# Reading an antibody interface on a Thermococcus protein

The target was a Nitrosopumilus output domain-containing protein from Thermococcus, possibly a single domain of the full protein.

Target sequence: MKAELNRALIVATAKELLSQFGPHFLPTLEAYLRAKYNATLEIAGEDPAKFYRAVEELFGEFGASMFFYNLLMELHLKPDKRDKETVIALLKKFAGVEDGE

The site combined a helical face, rich in aromatic and methionine side chains, with an adjoining loop bearing charged residues. The binder was an antibody Fv.

Starting sequences: VH: QITLKESGPTLVKPTQTLTLTCTVSGFSLKVYPVHWIRQPPGKALEWLGVIYALGMPDYNAAFMSRLTITKDNSKNQVVLTMNNMDPVDTATYYCAREDFINQTIDYWGQGTLVTVSS VL: DIQMTQSPSSLSASVGDRVTITCKASQDINDLLAWYQQKPGKAPKLLIYDASNRFTGVPDRFSGSGYGTDFTFTISSLQPEDIATYFCQQDENYEYTFGQGTKLEIK

Numbering is sequential along each chain. Antibody residues carry VH or VL, and residues without a prefix belong to the target. At the outset, the VH loops covered the helical face around Q20, F62, Y69 and M73, while VL met the loop from K78 to R82. The structures and binding effects described here are plausible, but all were computed rather than measured.

## 1. VH A53→Y

Predicted engagement of the target waned with VH A53→Y. The alanine, in CDR-H2, had rested against N70 while its backbone hydrogen-bonded to Q20. The mutant could not be placed reliably, but a tyrosine ring was probably too bulky so close to the helices. The starting Fv remained the working design.

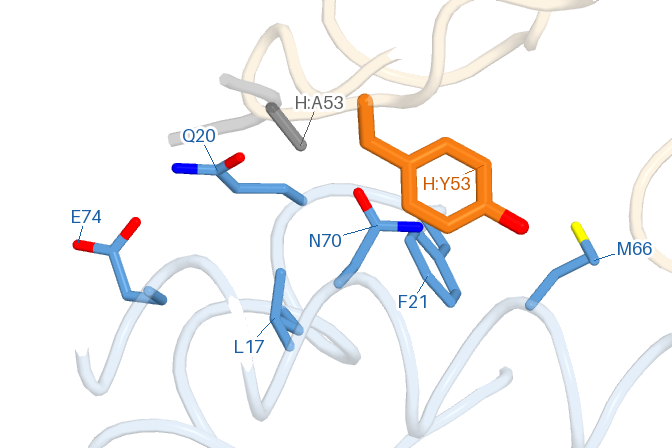
VH A53→Y, with the old side chain in gray, the new one in orange, and target residues including Q20, N70 and E74 in blue. Only one of the repeated predictions is pictured each time, with dashes for its possible hydrogen bonds; the text goes by what most predictions agree on, which may be fewer bonds.

## 2. VL Y94→E

In modelled binding, the VL Y94→E mutant was impaired. This CDR-L3 tyrosine had lain against M73, K78 and P79 and hydrogen-bonded to the P79 backbone. No dependable pose emerged for glutamate. An acid might seem a natural partner for K78, but it presumably could not replace the ring's broad packing surface.

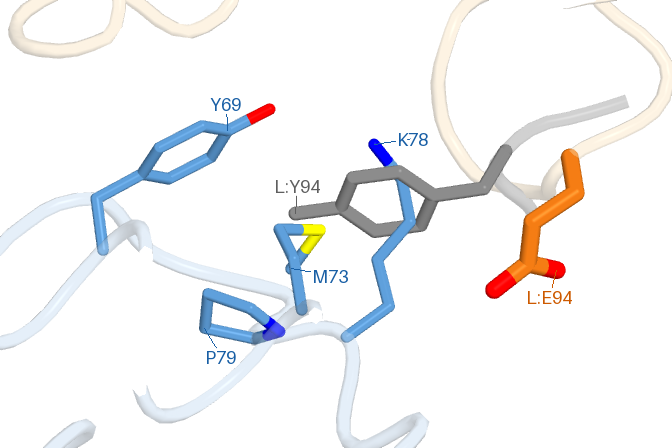
VL Y94→E beside target residues Y69, M73, K78 and P79.

## 3. VH G55→E

Next to the working design, VH G55→E was predicted to bind worse. The CDR-H2 glycine had only grazed E74, and the mutant's placement was uncertain, so contacts explained little. Glutamate may have repelled E74, or the loop may have needed a backbone conformation that glycine adopts more easily.

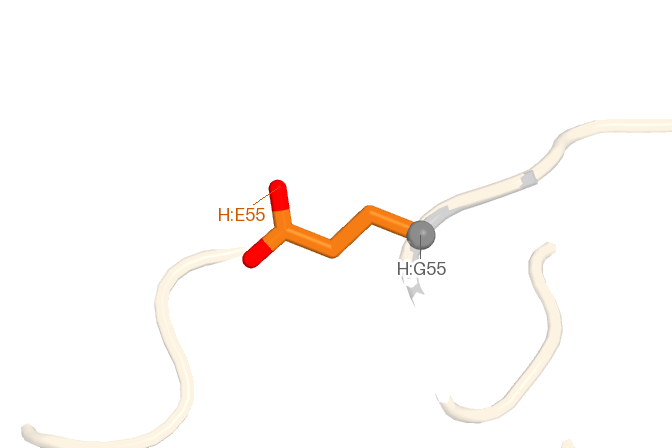
VH G55→E, with no target residue near enough to be drawn.

## 4. VL Y94→D

When VL Y94→D was tried, computed binding dropped. As with glutamate, there was no trustworthy pose. Aspartate is shorter still and poorly suited to spanning M73, K78 and P79. Both results suggested a cost to replacing this aromatic ring with a carboxylate, and the tyrosine stayed.

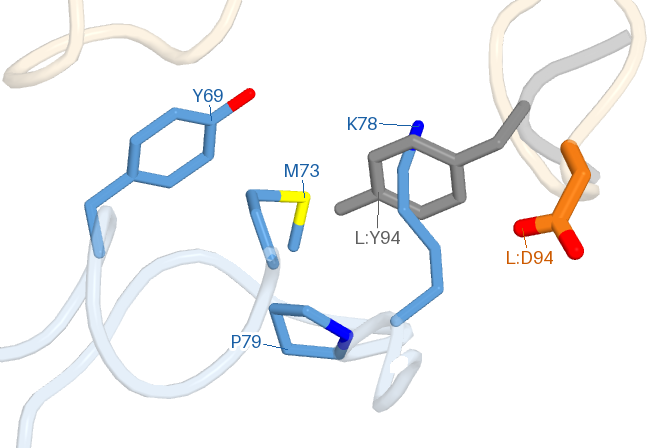
VL Y94→D with Y69, M73, K78 and P79 of the target.

## 5. VH P33→M

The VH P33→M mutation was predicted to be strongly affinity-enhancing. Proline in CDR-H1 had scarcely reached Y69, whereas methionine packed against Y69, N70 and M73. Its long, flexible, nonpolar side chain probably filled vacant space over the helix.

Elsewhere, VH F100 gained contact with S65, and K78 exchanged its salt bridge with VH D58 for one with VH E98 while settling against VL D91. This mutant became the working design.

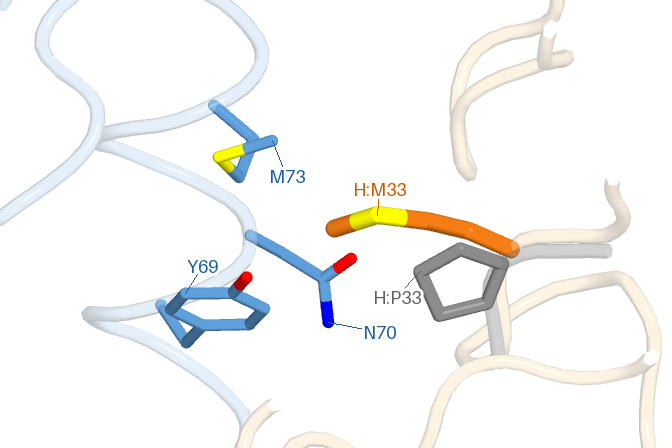
VH P33→M facing target residues Y69, N70 and M73.

## 6. VH F100→V

With VH F100→V, modelled engagement weakened. The CDR-H3 phenylalanine had covered F62, S65, M66 and Y69; valine kept only M66 and Y69, apparently too short to span the patch. Also lost were VH V31 packing against M66, the VH E98 salt bridge to K78 and the VH N102 backbone hydrogen bond to R82.

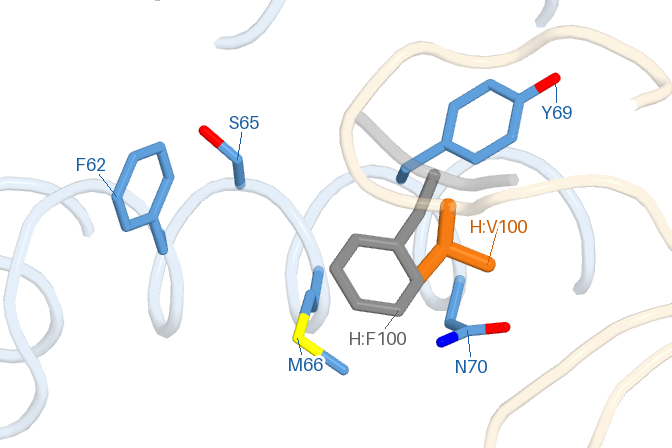
VH F100→V among target residues F62, S65, M66, Y69 and N70.

## 7. VH F100→W

As for predicted binding, VH F100→W impaired it. Tryptophan retained S65, M66 and Y69 but lost F62. A larger ring therefore gave no wider coverage, which suggested that shape, and the reach to F62 that came with it, mattered more than hydrophobic bulk.

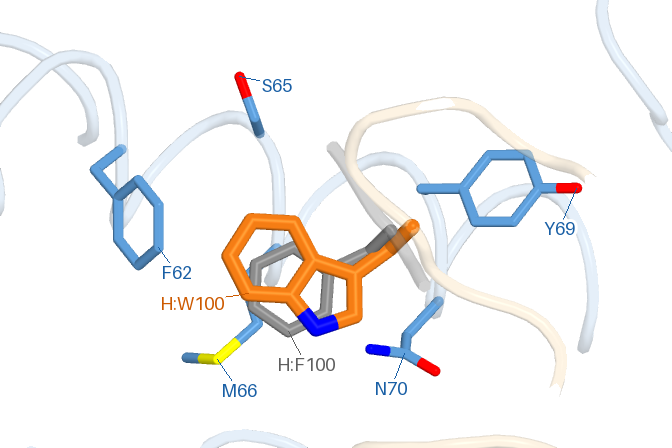
VH F100→W shown with F62, S65, M66, Y69 and N70 of the target.

## 8. VH L54→I

Compared with the working design, VH L54→I was expected to bind less well. The CDR-H2 leucine had nestled among E16, L17, Q20 and E74, with a backbone hydrogen bond to E74. Isoleucine preserved all of this except the Q20 contact, but the backbones of VH K30 and VH A53 also lost their hydrogen bonds to Q20. Branching nearer the main chain may have disturbed the fit around that glutamine.

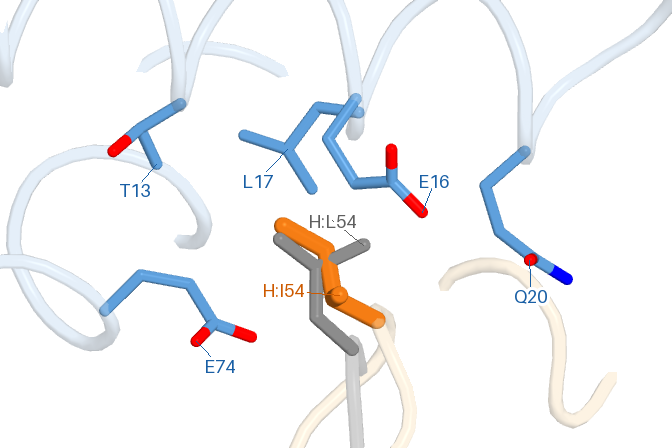
VH L54→I alongside target residues T13, E16, L17, Q20 and E74.

## 9. VH L54→F

On trying VH L54→F, predicted binding fell sharply. Leucine's seat between E16, L17, Q20 and E74 gave way to no reliable arrangement. The rigid ring probably did not fit, and together with isoleucine it pointed to a site selective for leucine's shape.

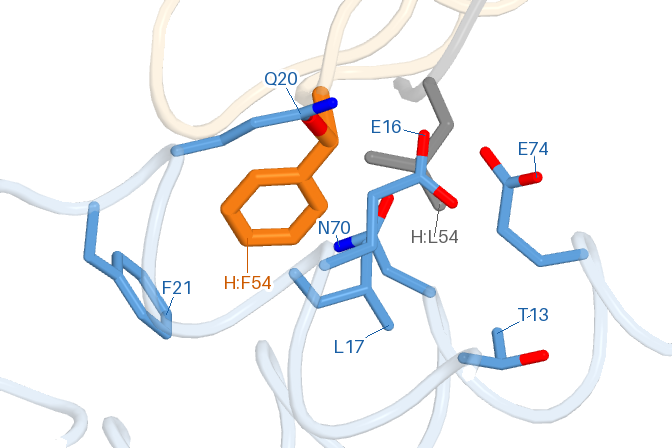
VH L54→F and the surrounding target residues, including L17, Q20, F21 and E74.

## 10. VH F100→Y

The prediction classed VH F100→Y as affinity-reducing. Tyrosine adds only a hydroxyl, yet it lost F62 and S65 while keeping M66 and Y69. The polar tip may have displaced the ring. Valine, tryptophan and tyrosine had each given up F62, a plausible common cause, and phenylalanine was retained.

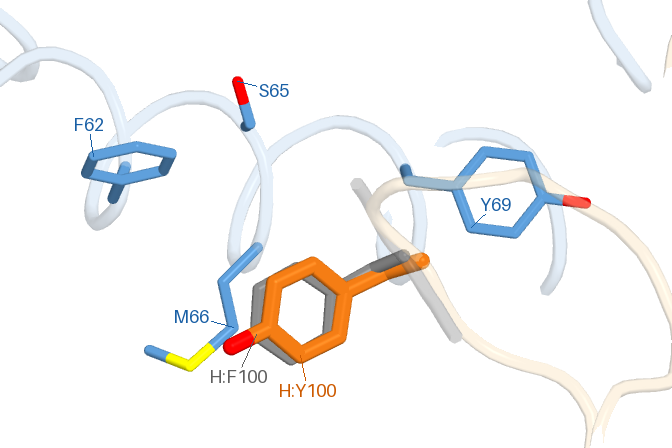
VH F100→Y near target residues F62, S65, M66 and Y69.

## 11. VL D91→W

Computed engagement declined with VL D91→W. In the working design, this CDR-L3 aspartate lay against K78 and formed a salt bridge with it; tryptophan merely brushed P79 and D80. K78 switched from VH E98 back to VH D58, VL Y94 shifted from H76 to P79, and VH N102 lost its backbone bond to R82. The rearrangement apparently did not make up for removing a well-placed negative charge.

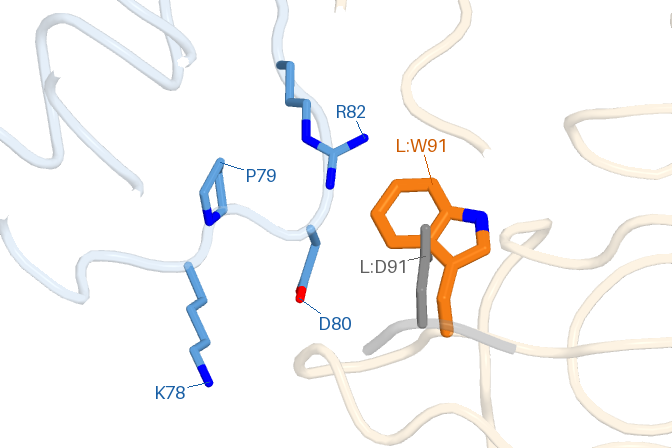
VL D91→W next to target residues K78, P79, D80 and R82.

## 12. VH N102→I

Binding by the VH N102→I mutant was predicted to improve. Both residues at this CDR-H3 position hydrogen-bonded to R82 through the backbone, and the mutant actually lost the VH E98 bridge to K78 and the VH F100 contact with S65. The contacts thus did not explain the gain, although isoleucine may have steadied the loop. The mutation joined VH P33→M in the working design.

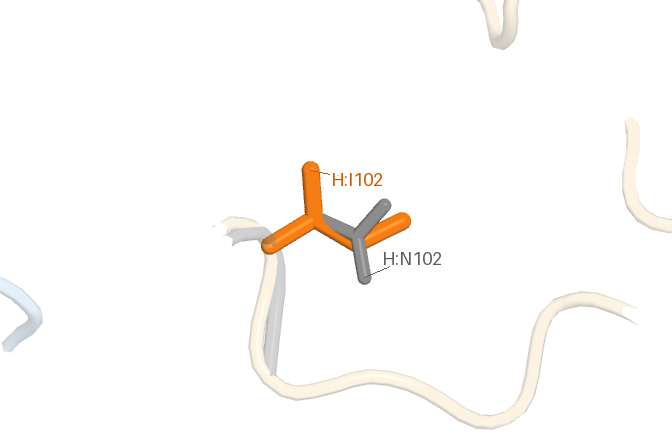
VH N102→I, with no target residue within drawing distance.

## 13. VL E92→Y

Relative to the working design, VL E92→Y was modelled as binding better. The CDR-L3 glutamate had held a negative charge close to D80, whereas tyrosine packed against that residue, probably turning a repulsion into a useful contact. Nearby, VL Y96 gained packing against K78 as VL D91 lost it. This mutation was also carried forward.

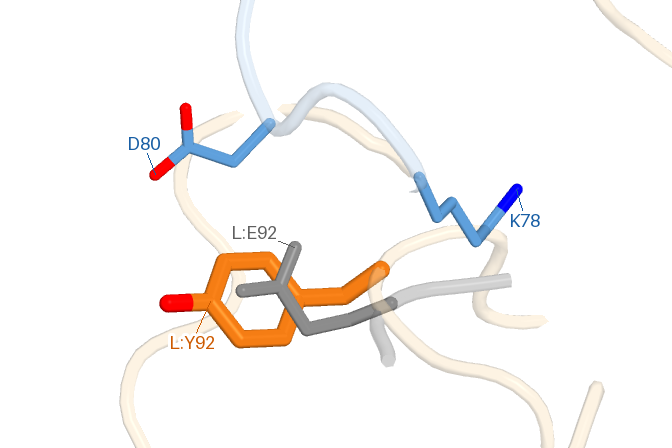
VL E92→Y with target residues K78 and D80.

## 14. VH E98→W

When VH E98→W was tried, computed binding dropped steeply. The CDR-H3 glutamate had both leaned on Y69 and hydrogen-bonded to it; tryptophan contacted M73 instead. VH M33 came away from Y69 and N70, and VH F100 from Y69. The indole seemed to crowd its neighbours off the helix as well as removing a polar anchor.

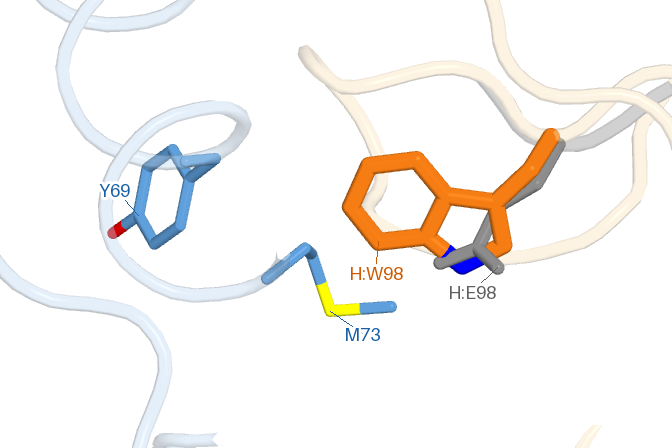
VH E98→W beside target residues Y69 and M73.

## 15. VH T104→V

By prediction, VH T104→V was roughly affinity-neutral. Threonine and valine are similar in shape, and each only skimmed R82 from CDR-H3, so the hydroxyl probably contributed little. The working design kept threonine.

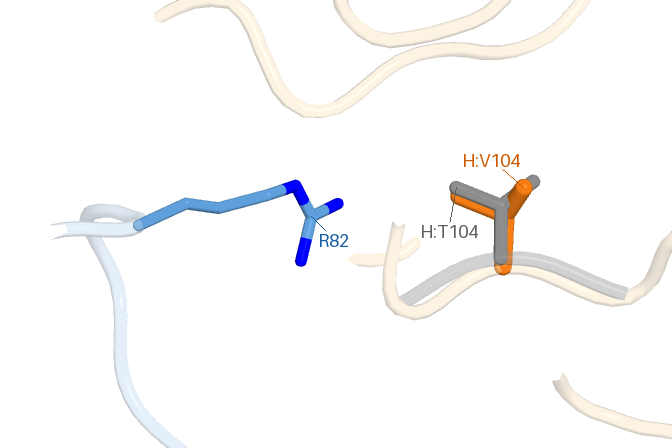
VH T104→V and target residue R82.

## The best design and what the target favored

The best design combined VH P33→M, VH N102→I and VL E92→Y. It had a confidently modelled interface and was predicted to bind far better than the starting Fv.

Final sequences: VH: QITLKESGPTLVKPTQTLTLTCTVSGFSLKVYMVHWIRQPPGKALEWLGVIYALGMPDYNAAFMSRLTITKDNSKNQVVLTMNNMDPVDTATYYCAREDFIIQTIDYWGQGTLVTVSS VL: DIQMTQSPSSLSASVGDRVTITCKASQDINDLLAWYQQKPGKAPKLLIYDASNRFTGVPDRFSGSGYGTDFTFTISSLQPEDIATYFCQQDYNYEYTFGQGTKLEIK

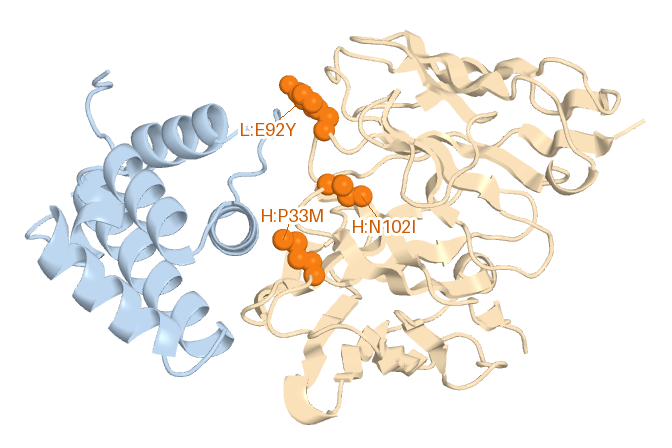
The final complex, with the target in pale blue, the binder in pale orange, and side chains that differ from the start as orange spheres.

On the helical face, the predictions favored nonpolar side chains of closely matched shape: methionine at VH 33 over Y69, N70 and M73, leucine at VH 54 against L17 and Q20, and phenylalanine at VH 100 reaching F62. Hydrogen bonds framed this packing, from VH E98 to Y69 and from the VH backbone to Q20, N70 and E74. Isoleucine was preferred to asparagine at VH 102, for reasons the contacts left open.

Along the target's loop, they favored complementary charge and aromatic packing. VL D91 paired with K78 and R82, joined at R82 by the unvaried VL D50. Tyrosine suited both VL 92, against D80, and VL 94, against H76 and K78.

The predictions argued against acids at VL 92, VL 94 and VH 55, and against the bulky aromatics tried at VH 53, VH 54, VH 98 and VL 91. Even conservative replacements of VH L54 and VH F100 lowered predicted binding, so chemical similarity alone was a poor guide at those positions.